# Designing an antibody Fv against bacterial ureidoglycolate hydrolase

This site on bacterial ureidoglycolate hydrolase mixes exposed carboxylates and backbone polar groups with small nonpolar patches, mostly on loops. A binder has to cover the nonpolar surface while compensating the polar groups for the water it displaces.

Target sequence: MKLVVRSLEQEIFKPFGRVLEPWSQEIPEVTEPGAFDFFVLFKESATSWQVGYLEQKADAFCRLECHPNTPEVFVPLKGESVIVLANTPVQQGQITAFRLDKPVVLNCGVWHGVISLDGLSEILIVENSDVIDEYFDLEKPIDVSVLG

Starting Fv: VH: EVQLQQSGPELVQPGASVKISCKTSGYDFDLSNMHWVKQSHGKSLEWIGGIFPGSGSISYKQSFKDKATLTVDKSSSTAYMELNSLTSEDSAVYYCATLNEEYWGQGTLVTVSA VL: DILLTQSPAILSVSPGERVSFSCRASQSVDFYLHWFQQRINGSPRLLIEYISFSASGIPSRFSGSGSGTDFTLTINSVESEDIADYYCQQRNGLRATFGSGTKLEIK

Computed backbone of the complex, before any changes:
């Protein structure tokens, strides 16, 4: 099976979370003309949070991961990445792939995996510090050979 | 269908350079690494290096770092490997391979005359 | 860099026999271990990827196994068309390493 690698567009990404950029007519939360526009793109209550730095070197993965109770923010900084997503149930035909070239937030419970296309991807992660991990073991690793 | 077509055989003198091409079709050139592999007559396969066409990121085996130069031309979906300062030890068949090395070129024979 | 040592260098068997190829890595390679076949005058052909998964179009008589640093390619019943050199490979991202190879001969 071949996965089409999609561009991050909010309409297509909506089942998995939000692409973290203002849409063209979004009103800023705070603005000072000639100086700045400030948008609040994601807002949730959290008891505690953490910022991680992911150095993704793998070009394949053998399991998907999800965080059942908490969202997760991915901010790509360098390198070329693909993020693979599934809600449930996890089957090969239920998997969606995006170029991870813009920041995103994933909803709670979204199964995900990341590969680097060019050997090293650097991604900033913002999430709750009490995150719970669940894993789904794939029958076969997902790699570039399944991308379209 | 995926195809990798390499340039033809080269007969060169010691000290010269050679540039081998690997023209691709049938897949998204920008999304898959291109690997280059050396095989001297009667010898094992030896990995030379890999390049990601989308960004131009490159990795070389240490022993080839000063010998080989990998480049790509995205507009023609073609990968290149240049070998410099050739010696008889560089006489070999050279392969390109992509899509996790499921697809291989036919090989390019380079012969460096003694 | 990771070193892959294949043994023996040459296997000589009769048609119909079961044969196994050994590959040992100098350090753990997780699941990034692959097997290739190369017939005389041919390009290498992917047989098995990620230790045990057959590539497209590979006969069921080929199988792979192993973990950690020790890996095995097995041909359940050797056929004359299997005369070839066999290589293990570690590959992740932009880097790869091939083993030294094992030649299969048919008596």
């Amino acid at each position: 099976m071949k996965l089409v690698v999609r561009s991050l567009e909010q309409e297509i990404f909506k089942p998995f979370g939000r692409v973290l950029e203002p849409w063209s007519q979004e009103i800023p939360e705070v603005t000072e003309p000639g100086a700045f526009d400030f948008f609040v793109l994601f807002k949730e209550s959290a008891t505690s949070w953490q910022v991680g730095y992911l150095e993704q070197k793998a070009d394949a993965f053998c399991r998907l991961e999800c965080h059942p109770n908490t969202p997760e923010v991915f901010v790509p900084l360098k390198g070329e990445s693909v993020i693979v997503l599934a809600n449930t149930p996890v089957q090969q035909g239920q998997i969606t792939a995006f170029r991870l070239d813009k920041p995103v937030v994933l909803n709670c419970g979204v199964w995900h995996g990341v590969i680097s296309l060019d050997g090293l991807s650097e991604i900033l992660i913002v999430e709750n510090s009490d995150v719970i991990d669940e894993y789904f073991d794939l029958e076969k690793p997902i790699d570039v050979s399944v991308l379209g | 269908e995926v195809q990798l077509q390499q340039s033809g055989p080269e007969l060169v003198q010691p000290g010269a350079s050679v540039k081998i091409s690997c023209k691709t079709s049938g897949y998204d050139f920008d999304l898959s690494n291109m690997h280059w592999v050396k095989q001297s007559h009667g010898k094992s396969l030896e990995w030379i290096g890999g390049i990601f066409p989308g960004s131009g990121s490159i990795s070389y085996k240490q022993s080839f770092k000063d010998k080989a130069t990998l480049t790509v031309d995205k507009s023609s979906s073609t990968a290149y490997m240049e070998l410099n300062s050739l010696t008889s030890e560089d006489s070999a068949v050279y392969y390109c391979a992509t899509l996790n090395e499921e697809y291989w070129g036919q090989g390019t024979l380079v012969t460096v005359s003694a | 860099d990771i070193l892959l040592t294949q043994s023996p260098a040459i296997l000589s068997v009769s048609p119909g026999e079961r044969v196994s190829f050994s590959c040992r890595a100098s350090q753990s390679v997780d699941f990034y271990l692959h097997w290739f076949q190369q017939r005389i005058n041919g390009s290498p052909r992917l047989l098995i990827e990620y230790i045990s998964f057959s590539a497209s179009g590979i006969p069921s008589r080929f199988s792979g196994s192993g973990s950690g640093t020790d890996f095995t390619l097995t041909i359940n019943s050797v056929e004359s068309e299997d005369i070839a050199d066999y290589y293990c490979q570690q590959r992740n991202g932009l880097r790869a390493t091939f083993g030294s190879g094992t030649k299969l001969e048919i008596k």

All structures and outcomes here come from computation, and none has been measured. Numbering runs sequentially along each chain, without an antibody numbering scheme. Binder residues are marked heavy-chain or light-chain. Each candidate is built on and compared with the current lead, initially the starting Fv, and its mutations carry forward only if it replaces that lead.

## Light-chain Y50R and N92T

Light-chain Y50, in CDR-L2, rests against target A60, P141 and D143 and hydrogen-bonds to D143. Light-chain N92, in CDR-L3, hydrogen-bonds to the target D59 backbone. With Y50R and N92T together, predicted affinity falls sharply. The complex cannot be modelled reliably, so the new contacts are unknown and neither mutation can be singled out.

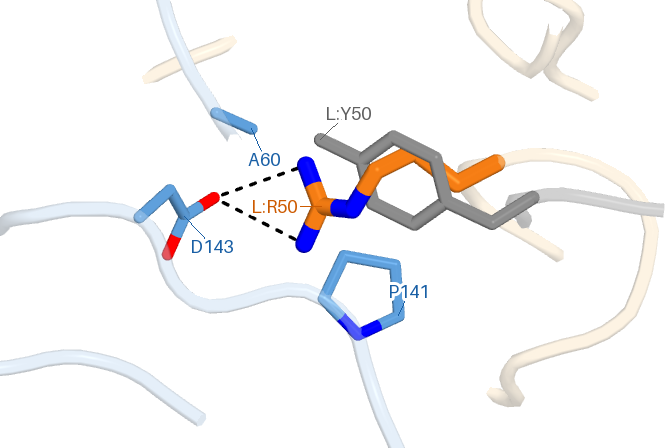
Light-chain Y50R beside target A60, P141 and D143, with the old side chain gray, the new one orange and target residues blue. Each close-up shows one of several predicted models, with close polar atoms joined by dashes; a bond that most other predictions lack is treated as absent in the text.

## Heavy-chain D28F

Heavy-chain D28, in CDR-H1, only grazes target G148. D28F is disfavored by the calculation. The new ring lies against G148, while heavy-chain S57 loses its packing with target D118. A terminal glycine probably offers too little surface to repay that disturbance.

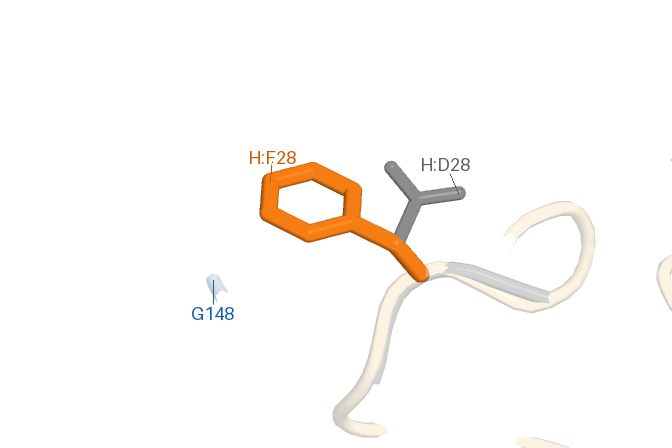
Heavy-chain D28F beside target G148.

## Light-chain F31N

Light-chain F31, in CDR-L1, covers target A60, F61, C62 and P141. F31N is predicted to be severely damaging. No dependable binding geometry emerges, plausibly because a small polar amide cannot replace a ring on this largely nonpolar patch.

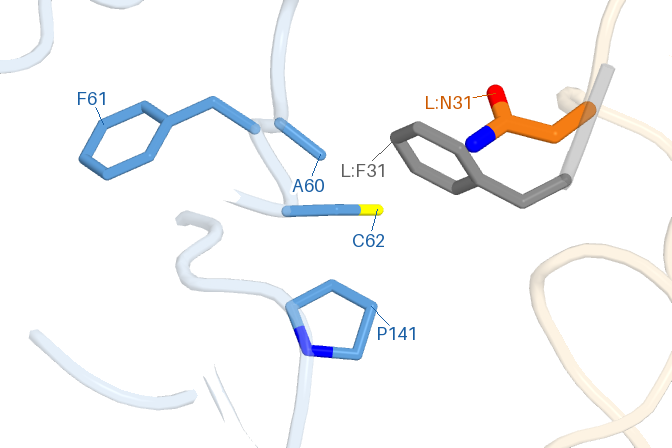
Light-chain F31N with target A60, F61, C62 and P141.

## Heavy-chain S57R and light-chain S54P

Heavy-chain S57, in CDR-H2, touches and hydrogen-bonds to target D118, while light-chain S54, in CDR-L2, has no persistent contact. The modelled interface improves with S57R and S54P, and both enter the current lead.

Heavy-chain R57 stays against D118 and hydrogen-bonds to the target backbone at D118 and L120. Light-chain P54 remains clear of the target, and light-chain E49 stops packing with target K140. Arginine's reach and hydrogen-bond donors suit this acidic loop, but the proline may also contribute.

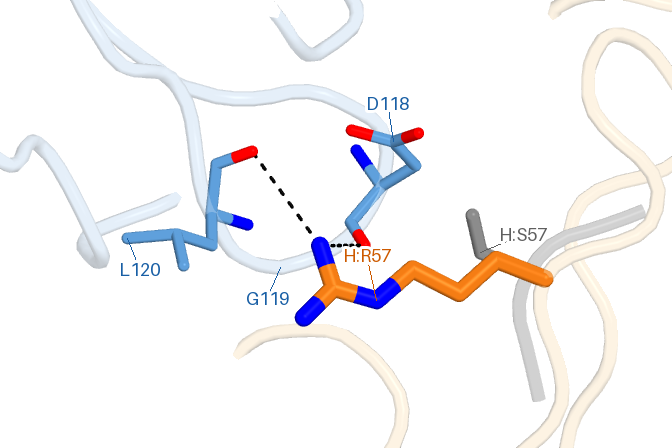
Heavy-chain S57R with target D118, G119 and L120.

## Light-chain Y50K and N92K

These mutations replace light-chain Y50, on target A60, P141 and D143, and light-chain N92, bonded to the target D59 backbone. The pair is expected to reduce affinity greatly.

Light-chain K50 touches A60 and P141 and forms a salt bridge with D143. Light-chain K92 leans on target K57 without the backbone bond. The salt bridge apparently cannot offset losing both the ring and that bond, though their separate costs are unknown.

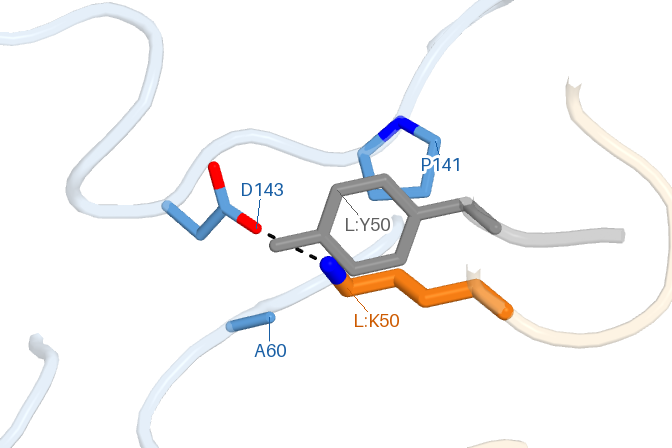
Light-chain Y50K with target A60, P141 and D143.

## Heavy-chain S55R

Heavy-chain S55, in CDR-H2, sits against target E80 and hydrogen-bonds to D118. Predicted affinity falls with S55R. Despite the nearby acids, the arginine finds no lasting partner. Heavy-chain L31 also leaves target V146, although light-chain E49 regains its packing with K140. The position seems to suit a short hydrogen-bond donor.

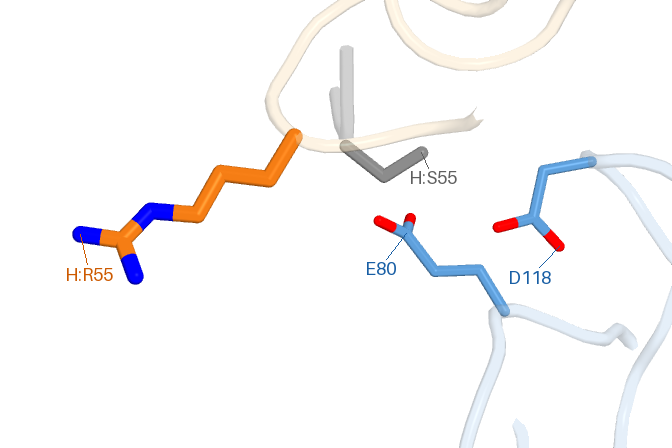
Heavy-chain S55R near target E80 and D118.

## Heavy-chain N100E and light-chain N92R

Heavy-chain N100, in CDR-H3, hydrogen-bonds to target D143, and light-chain N92 to the target D59 backbone. When they become glutamate and arginine, respectively, the modelled interface deteriorates.

Heavy-chain E100 touches target D143, V144 and S145 but brings negative charge close to D59 and D143. Light-chain R92 lies against target K57. Heavy-chain L31 loses V146, and heavy-chain R57 loses its D118 packing and L120 bond. Either mutation could be at fault, since each trades a hydrogen bond for a like-charged neighbor.

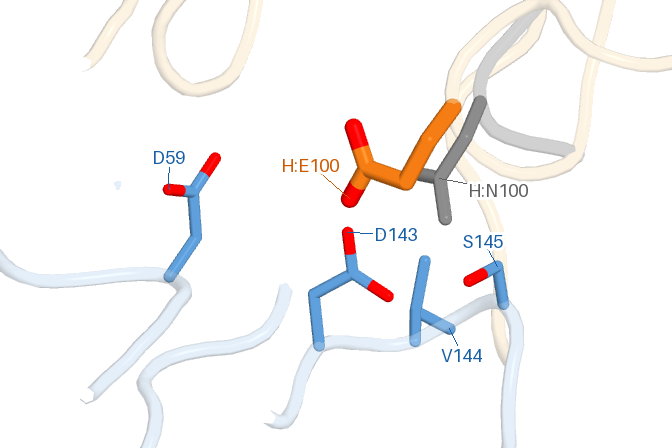
Heavy-chain N100E with target D59, D143, V144 and S145.

## Heavy-chain E101I

Heavy-chain E101, in CDR-H3, makes no sustained contact with the target. E101I is favored by the calculation and joins the current lead. The isoleucine does not engage the target either, so contacts leave the gain unexplained. Removing a negative charge from a binder facing an acidic site is one possible cause.

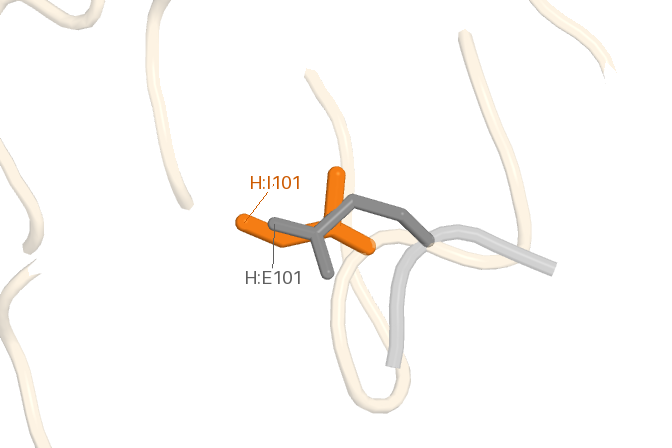
Heavy-chain E101I, with no target residue close enough to be drawn.

## Light-chain Y32F

Light-chain Y32, in CDR-L1, lies against target A60 and hydrogen-bonds to its backbone. Y32F is predicted to be advantageous and is carried forward. The ring keeps its contact with A60, while the hydrogen bond disappears. The hydroxyl may have cost more to strip of water than its bond returned.

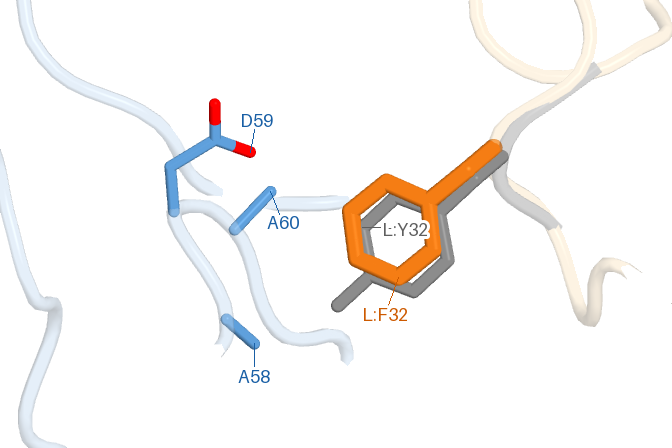
Light-chain Y32F with target A58, D59 and A60.

## Light-chain D30E

Light-chain D30, in CDR-L1, has no regular partner on the target. D30E is predicted to be tolerated, with no clear gain, so the current lead stays. The glutamate keeps the charge and likewise stays off the target, which probably explains the similar result.

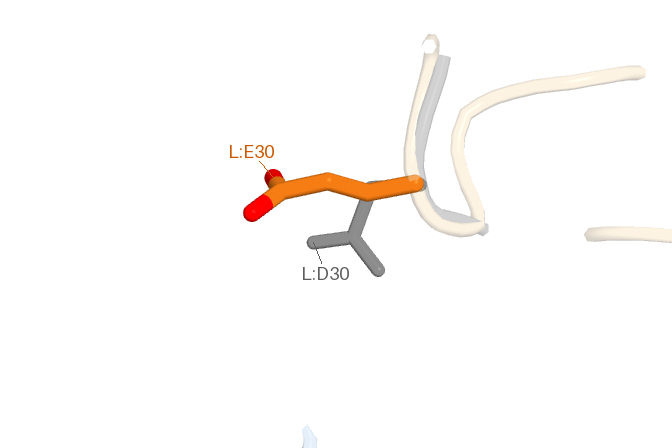
Light-chain D30E, with no target residue near enough to be shown.

## Light-chain F32V

Light-chain F32 rests on target A60. The calculation disfavors F32V. Valine loses that contact, light-chain N92 and G93 lose their hydrogen bonds to target D59, and light-chain E49 loses a salt bridge with target K2. Taken with Y32F, this suggests that the ring both reaches A60 and helps position CDR-L3.

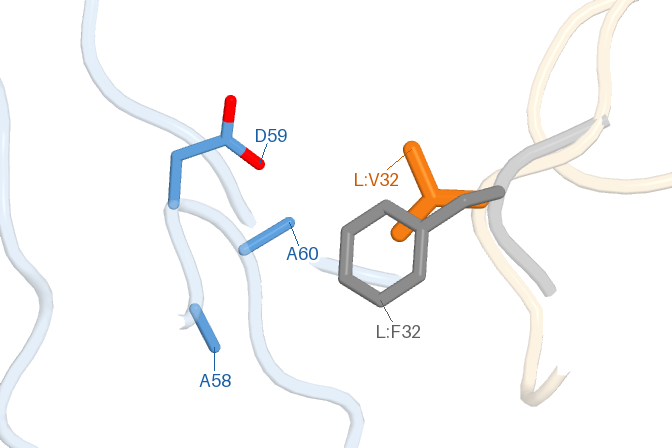
Light-chain F32V near target A58, D59 and A60.

## Heavy-chain L99V and light-chain Y50T

Heavy-chain L99, in CDR-H3, brushes target V146, and light-chain Y50 spans A60, P141 and D143. With L99V and Y50T, the modelled interface deteriorates badly.

Heavy-chain V99 touches target S145, while light-chain T50 retains only P141. Heavy-chain L31 comes away from V146, the backbone bond between heavy-chain D28 and V146 breaks, and light-chain E49 loses its K2 salt bridge. Threonine looks too short for its site, but the valine may share the blame.

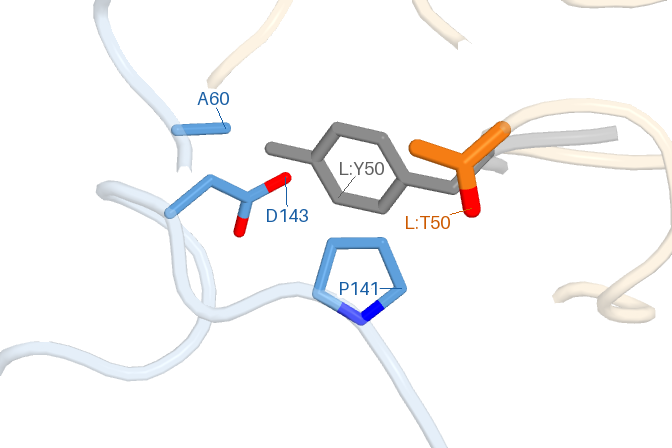
Light-chain Y50T with target A60, P141 and D143.

## Heavy-chain F52I

Heavy-chain F52, in CDR-H2, lies across target E80, L117 and D118. F52I is expected to reduce affinity steeply. Isoleucine reaches only D118. Heavy-chain S55 also loses its packing with E80, light-chain L94 leaves D118, and heavy-chain D28 loses its V146 backbone bond. The broad, flat ring seems to matter beyond simple hydrophobicity.

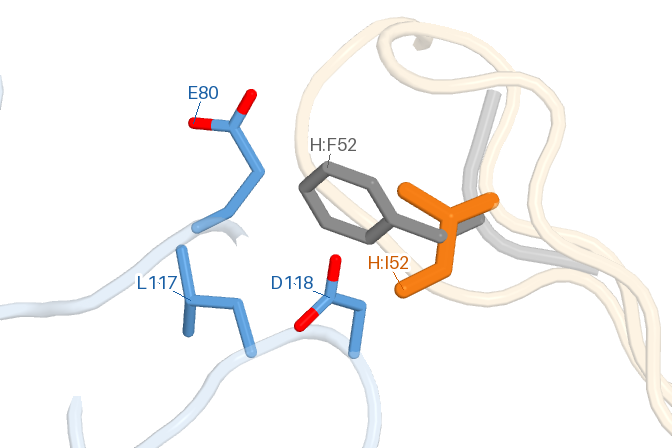
Heavy-chain F52I with target E80, L117 and D118.

## Heavy-chain N33Y and N100S

Heavy-chain N33, in CDR-H1, hydrogen-bonds to the target L117 backbone, and heavy-chain N100 to D143. Combining N33Y with N100S causes a large fall in predicted affinity.

Heavy-chain Y33 contacts L117 and D118 and bonds to the backbone of D118 and G119. However, heavy-chain S100 no longer engages the target, and light-chain L94 loses D118. Serine may be too short, tyrosine may crowd its neighbors, or both.

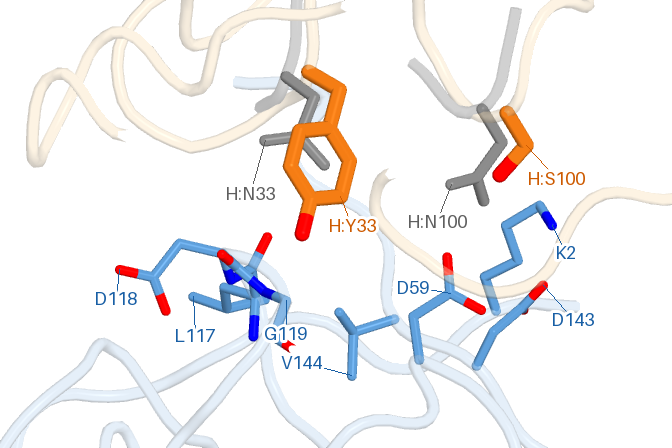
Heavy-chain N33Y and N100S with target K2, D59, L117, D118, G119, D143 and V144.

## Light-chain Y50M

Light-chain Y50, which covers target A60 and P141 and bonds to D143, is mutated alone here. Y50M is predicted to be damaging. The binder shifts, and methionine contacts target A60, F61, C62 and P141 but not D143.

Heavy-chain L99 gains target V144 and S145, and heavy-chain N100 gains a bond to the D59 backbone. Meanwhile, heavy-chain D28 and L31 lose their V146 contacts, and heavy-chain S55 loses E80. Tyrosine probably fixes the orientation by combining a rigid ring with a hydrogen-bond donor, which none of its replacements does.

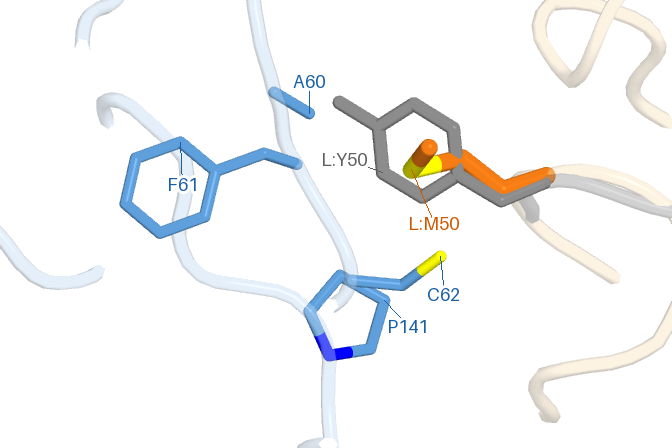
Light-chain Y50M with target A60, F61, C62 and P141, with the old binder laid onto the new pose.

## The resulting design

The best design carries heavy-chain S57R and E101I and light-chain Y32F and S54P. Its predicted affinity is far above that of the starting Fv, and its interface is modelled with confidence.

Final Fv: VH: EVQLQQSGPELVQPGASVKISCKTSGYDFDLSNMHWVKQSHGKSLEWIGGIFPGSGRISYKQSFKDKATLTVDKSSSTAYMELNSLTSEDSAVYYCATLNIEYWGQGTLVTVSA VL: DILLTQSPAILSVSPGERVSFSCRASQSVDFFLHWFQQRINGSPRLLIEYISFPASGIPSRFSGSGSGTDFTLTINSVESEDIADYYCQQRNGLRATFGSGTKLEIK

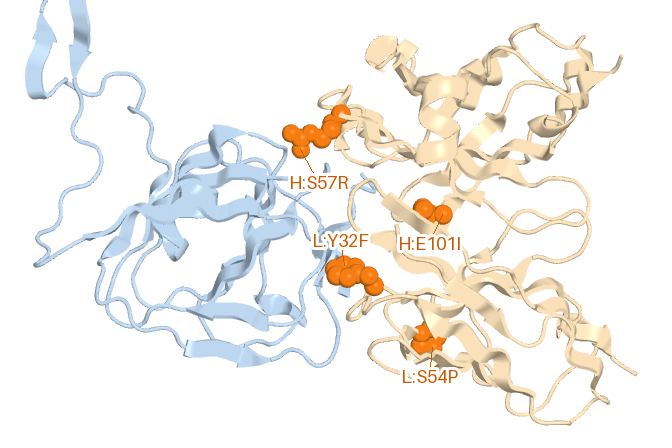
The whole final complex, with the target pale blue, the binder pale orange and side chains that differ from the start as orange spheres.

## What this target asks of a binder

The predictions favor aromatic rings around target A60 and P141: phenylalanine at light-chain 31 and 32, and tyrosine at light-chain 50, whose hydroxyl also serves D143. Around target E80, L117 and D118, they favor phenylalanine at heavy-chain 52 and a short serine at 55. Arginine at heavy-chain 57, tested only alongside light-chain S54P, bonds to the target backbone and forms a salt bridge with D118 in the final model.

Asparagines at heavy-chain 33 and 100 and light-chain 92 supply hydrogen bonds that appear worth keeping, though none was mutated alone. Isoleucine is preferred to glutamate at heavy-chain 101, even without direct contact.

The calculations argue against replacing the interface rings with nonaromatic side chains, putting phenylalanine at heavy-chain 28, or assuming that a positive charge helps wherever an acid is near. They also suggest avoiding like charges beside target K57, D59 and D143.